# Minibinder mutations against immunity protein Imm1

The target was immunity protein Imm1 from Actinomycetes.

Target sequence: MESWTLTDGAAPMSADTVTEVLRSRIAAGKLDTWLESASGRSLAVVSNTERAMVMLLEHPGDPGEHAADPGADADGWSDGFELSNGQSDEYPDTDTVPLGEAFRIVRHILATGRPPADAAWVVDR

Starting binder sequence: SMTEIHARLLERSGAYLRAIRMFRFVRRFVERGGDEYEVRRKLKEFAGLTDEEIEEIIRAMKEVLQ

A model of the two together, with the target as the first chain:
């Protein structure tokens, strides 16, 4: 399908390799991971070690689409989403998912181009 | 448009993830309501907006979402 590359170090990524790479990066404290596709799409995974914000962009400047957790507390927030530039982000819990779900979604996007049909998904554009 | 609102936040914040975070925060506020003081505080602190720019962004979001 479409080819993907980890922007940090320009390493090729596939559905078969991405989960281990994400897990290894998170364990090493590299909490933000960006992938880019040959067609100009971007996929961001930003974790606080327990959950992740997963966002898909179709082109530069796109507000994008993101994974949602409708089962999360509608008023809940979590922090600790630390970026490689030293900034720390916070997100509503409903705009993040557990790590396992994040890995499942990312693997599916790399394999098929879209999130799984049963993933809660929000279009921000 | 949503793209124009996001572009404004990106221009002011200089950081993509910060811009998208503030974009989603404004959208959520307009759609669901909430603490307007907190929304304005976050926009000033994280996106570098003036009071006038904040009013413009909120107004633009309301127009798109109506």

All structures and binding outcomes here were computed, and none was measured in an assay.

## I to V at position 20

In the binder's second helix, I20 rested against target M55 and P63. The predicted verdict on the valine mutant was detrimental. It could not be placed reliably on the target, perhaps because the shorter side chain underfilled this hydrophobic patch. The starting design remained the parent sequence, which changed only when a mutant improved on it.

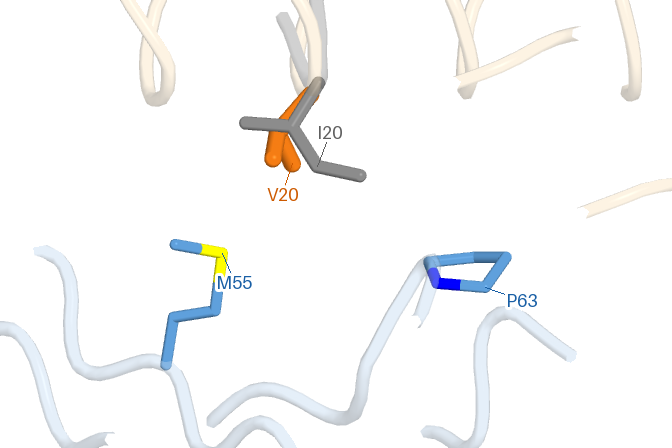
I to V at position 20 near target M55 and P63, with the old side chain gray, the new one orange and target residues blue. These views use one predicted model apiece and draw its polar contacts as dashes; a bond that most other predictions lack is treated as absent in the text.

## R to E at position 21

Binder R21 lay against target D89 and Y91, forming a salt bridge with D89. With glutamate there, the complex was predicted to form much less readily. No dependable binding arrangement emerged. Losing arginine's reach and putting a negative charge beside an acidic stretch of the target probably both hurt.

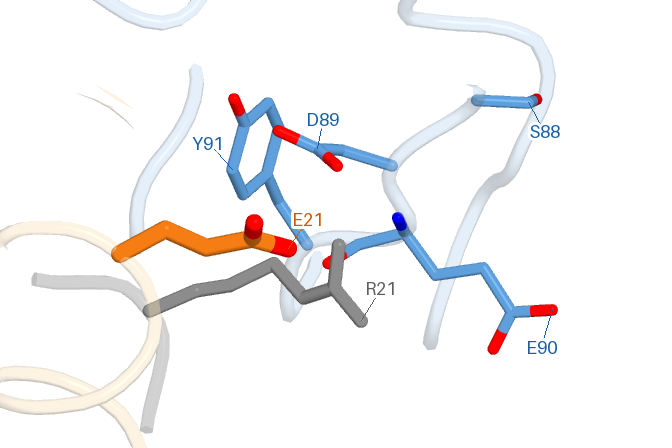
R to E at position 21, with target S88, D89, E90 and Y91.

## L to S at position 17 and R to Q at position 18

Binder L17 touched target W34 and L83, while its neighbor R18 hydrogen-bonded to target Q87. I judged the pair neutral for predicted binding. Serine kept the L83 contact and hydrogen-bonded to target D89, and glutamine preserved the bond to Q87. Binder Y16 picked up W34, but R21 lost its salt bridge. Gains and losses may have balanced.

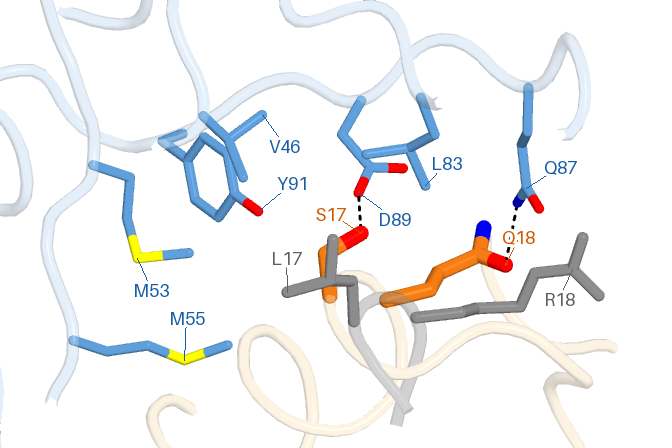
L to S at position 17 and R to Q at position 18, near target L83, Q87 and D89.

## A to D at position 15

A15, in a binder loop, had no consistent contact with the target. The aspartate mutant was computed to be beneficial and became the parent sequence. D15 only grazed target N85 and Q87, but binder L17 and R18 gained packing against target V46 and Q87, respectively. Aspartate often stabilizes the start of a helix, so it may have helped seat the second one.

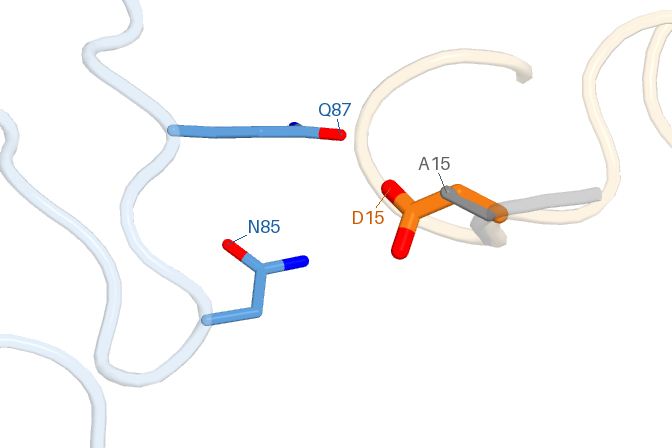
A to D at position 15, beside target N85 and Q87.

## I to V at position 20 and R to P at position 21

Binder I20 met target M55 and P63, and binder R21 engaged target D89, Y91 and the E90 backbone. With both mutations, the complex was expected to form far less readily. Its geometry was uncertain. Proline probably disturbed the helix while removing arginine's contacts, though valine had already been unfavorable alone.

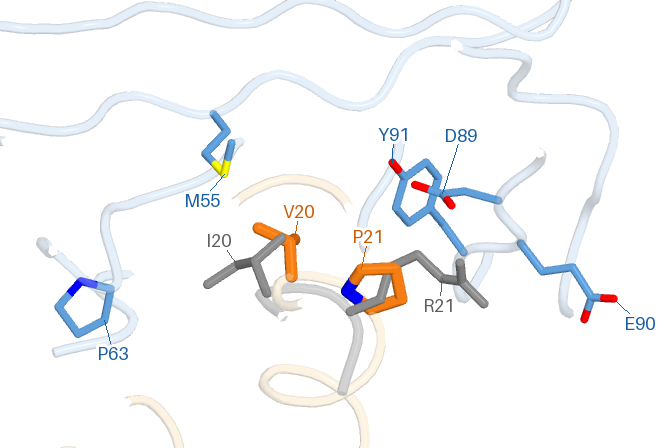
I to V at position 20 and R to P at position 21, near target M55, P63, D89 and Y91.

## F to Y at position 25

F25, on the binder's second helix, only brushed target W77. I rated tyrosine neutral for modelled binding. It packed more fully against W77, but that apparently added little.

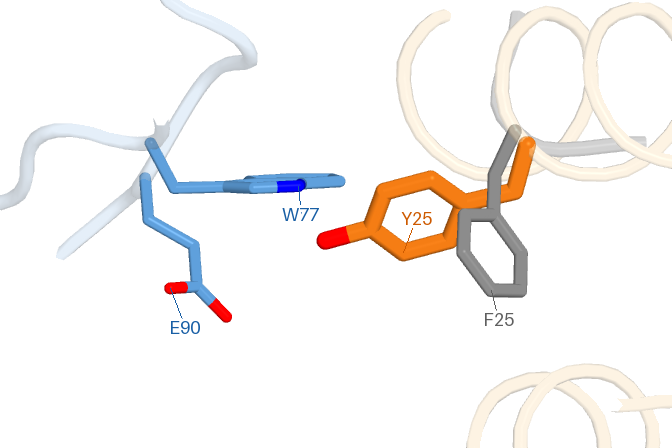
F to Y at position 25, with target W77 and E90.

## R to A at position 24 and F to H at position 25

Binder R24 leaned on target H66 and formed a salt bridge with target D124, while F25 skimmed target W77. The prediction for this mutant was strongly detrimental. No trustworthy placement was found. Losing the salt bridge was a plausible cause, but neither mutation was tried alone.

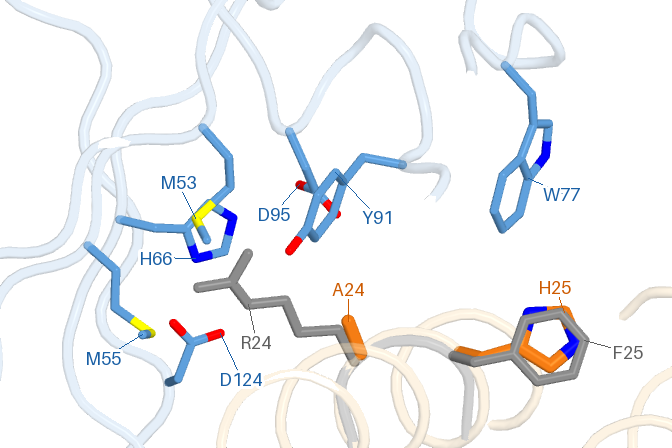
R to A at position 24 and F to H at position 25, overlaid on the earlier design's pose near target H66, W77 and D124.

## Y to F at position 16

Binder Y16 contacted target L57 and G61 and hydrogen-bonded to the target's D62 backbone. With phenylalanine, the complex was predicted to form about as readily. The ring kept its packing and added target M55, while binder L17 lost target V46. The hydroxyl's bond therefore seemed dispensable.

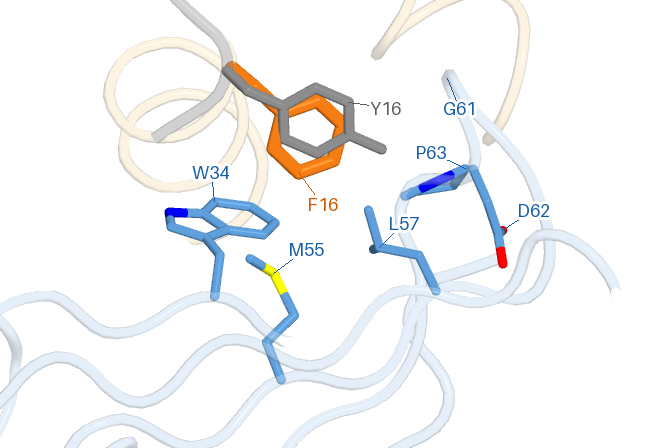
Y to F at position 16, near target M55, L57, G61 and D62.

## R to N at position 21 and F to W at position 25

Binder R21 reached target D89, E90 and Y91, while F25 lightly touched target W77. I counted this pair a loser for predicted binding. Asparagine kept the E90 backbone bond and Y91 contact but lost D89, and tryptophan settled against W77. Either the missing arginine or the bulkier ring could have been responsible.

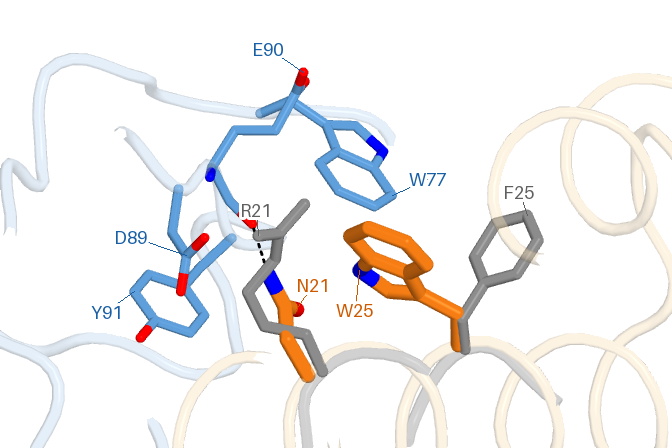
R to N at position 21 and F to W at position 25, with target W77, D89, E90 and Y91.

## Y to T at position 16

Early in the binder's second helix, Y16 still lay against target L57 and G61 and bonded to the D62 backbone. The computed verdict on threonine was strongly beneficial, and this mutant became the parent sequence. T16 packed against target W34 instead, and binder H6 regained packing on target G61. Since the aromatic residues had fared alike, a small, branched side chain may simply have fitted better.

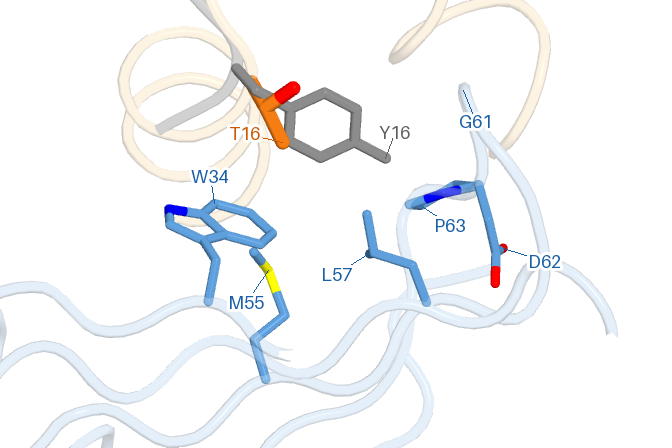
Y to T at position 16, near target W34, L57, G61 and D62.

## Y to E at position 37

Y37, in the binder's third helix, made no lasting target contact. With glutamate, the complex was expected to form about as readily as before. E37 found no partner either, which probably explained the tolerance.

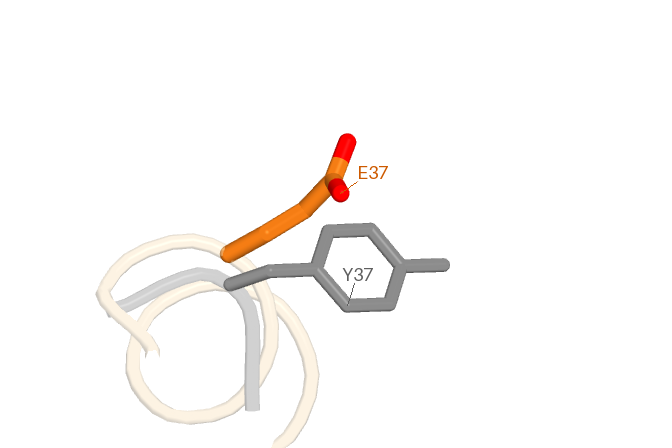
Y to E at position 37, with no target residue close enough to draw.

## R to N at position 27

On the binder's second helix, R27 formed a salt bridge with target D124. I called asparagine a heavy loser for predicted binding. The mutant could not be positioned with confidence, and its shorter, neutral side chain presumably could not replace that charge pairing.

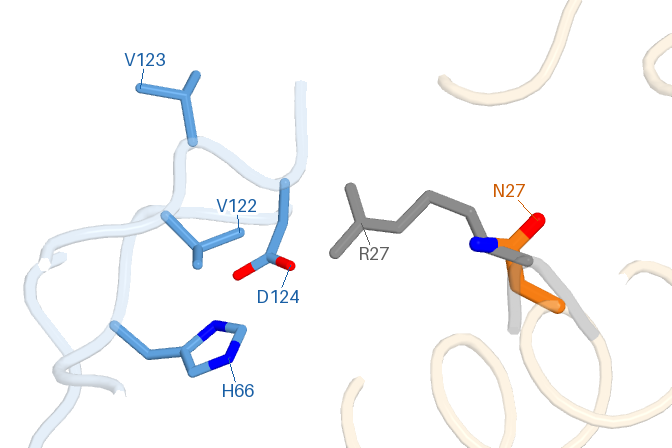
R to N at position 27, with target H66, V122, V123 and D124.

## R to M at position 28

Binder R28 packed against target P92 and hydrogen-bonded to target T94 and the A74 backbone. The methionine mutant was predicted to be severely detrimental. It kept only the P92 contact, and binder R32 stopped packing against A74. A long, nonpolar side chain was apparently insufficient among these target loops.

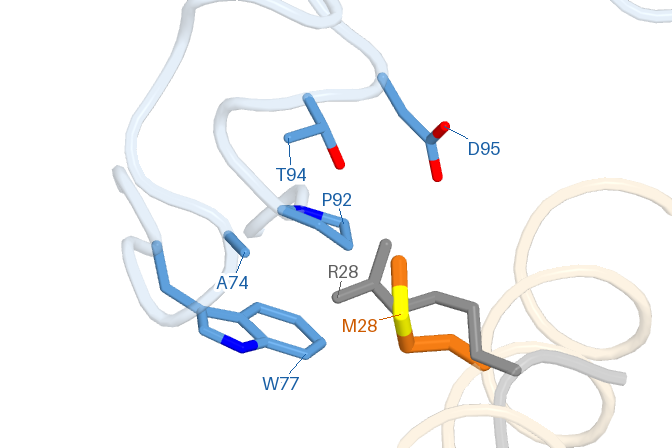
R to M at position 28, near target A74, P92 and T94.

## R to Y at position 28

The parent sequence still had R28 spanning target A74, P92 and T94. With tyrosine there, the modelled complex formed far less readily. Y28 kept the A74 bond and P92 contact and added target W77, but lost T94. Binder R32 let go of A74, and L17 traded target V46 for M55. Both replacements thus suggested a need for arginine's charged, hydrogen-bonding tip, and perhaps for its support of R32.

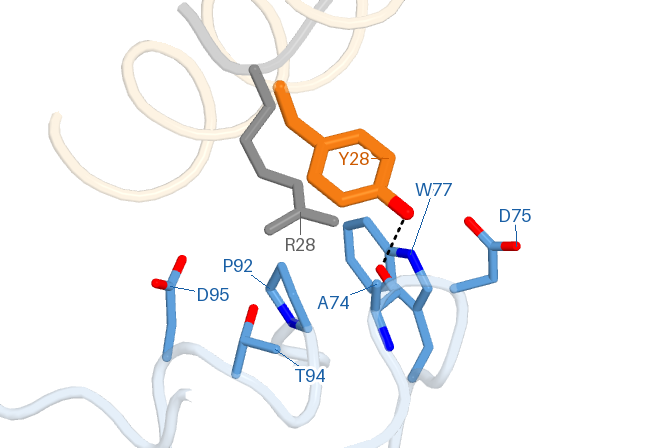
R to Y at position 28, near target A74, W77, P92 and T94.

## T to W at position 3

T3, in the binder's first helix, made only glancing contact with target P63 and R125. I judged tryptophan a loser for computed binding. It spread across target H59, G61, D62, P63 and R125, so the contacts did not explain the decline.

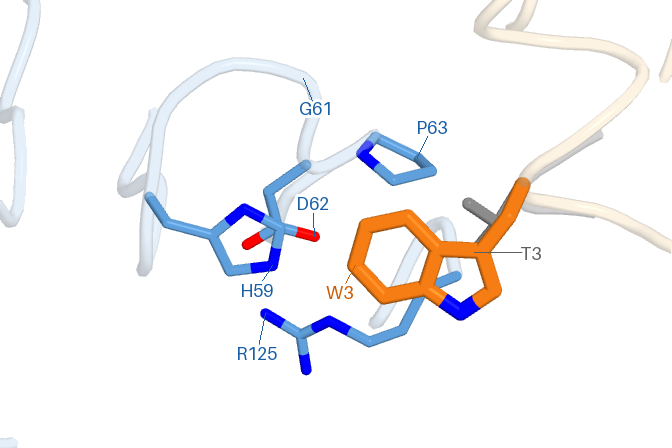
T to W at position 3, with target H59, G61, D62, P63 and R125.

## F to L at position 46 and E to D at position 55

Binder F46 and E55, in the third and fourth helices, had no persistent target contacts. The predicted verdict on the double mutant was beneficial, and it became the parent sequence. Neither new residue engaged the target, leaving the gain unexplained and each mutation's share unknown.

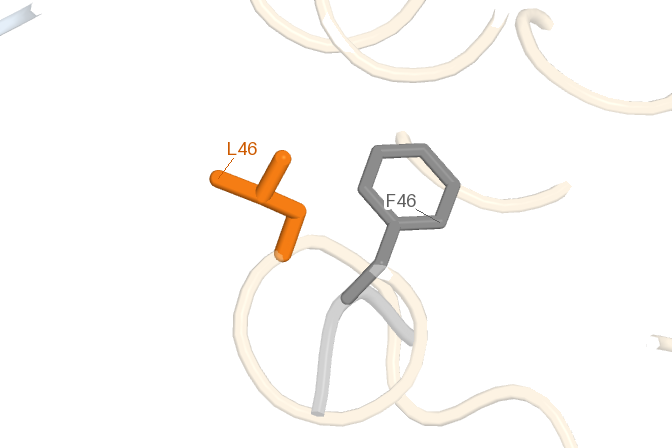
F to L at position 46, with no target residue near enough to show.

## L to P at position 10 and R to K at position 24

Binder L10, in the first helix, grazed target G61, while R24 held target H66 and D124. With both mutations, the complex was predicted to form much less readily. No reliable model of it emerged. Proline may have broken the helix, or lysine may have failed to match arginine's geometry, but these effects could not be separated.

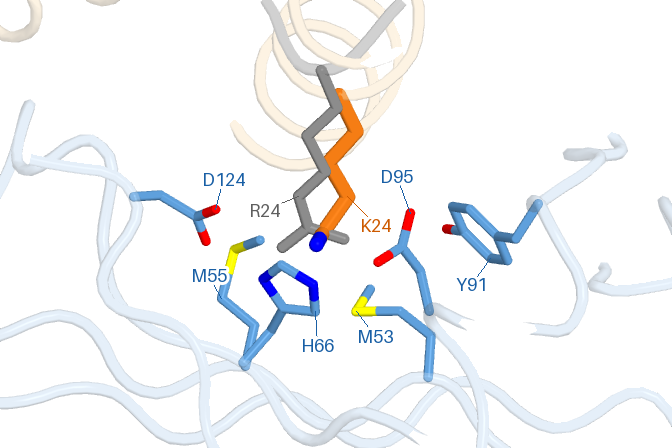
R to K at position 24, near target H66, D95 and D124.

## The final design

The best design carried A to D at position 15, Y to T at position 16, F to L at position 46 and E to D at position 55. It ranked far above the start in predicted binding, with a confidently modelled interface.

Final binder sequence: SMTEIHARLLERSGDTLRAIRMFRFVRRFVERGGDEYEVRRKLKELAGLTDEEIDEIIRAMKEVLQ

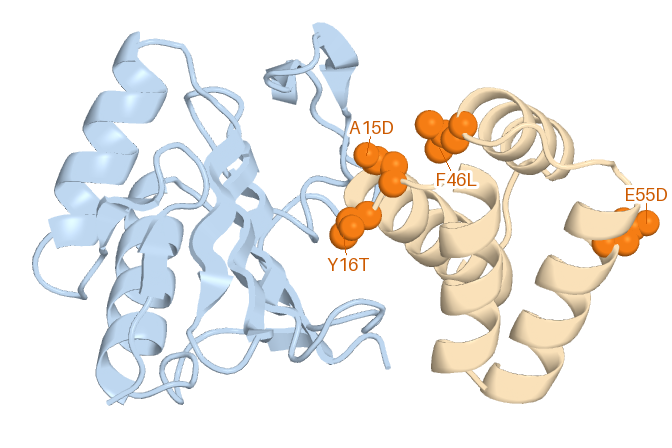
The whole final complex, with the target pale blue, the binder pale orange and side chains that differ from the start as orange spheres.

## What the predictions favored against Imm1

The binder's second helix carried most of the interface. At its beginning, the predictions favored aspartate in the loop at position 15, small threonine over an aromatic ring at 16, and isoleucine over valine at 20, against target M55 and P63. Binder L17 covered target W34, V46 and L83, although serine was tolerated there alongside glutamine at 18.

Further along, the predictions favored keeping the binder's arginines: R21 by target D89 and Y91, R24 by H66 and D124, and R28 by A74 and P92. The evidence for R24 came only from double mutants. R27 also appeared worth keeping, although its salt bridge was not among the final contacts. Position 25 accepted phenylalanine or tyrosine against target W77. Binder M2, H6, R32 and K42 made further contacts but were never varied.

The predictions argued against removing or reversing those arginine charges and against tryptophan at position 3, where more contact did not mean a better design. Helical prolines also looked risky, though they appeared only alongside other mutations.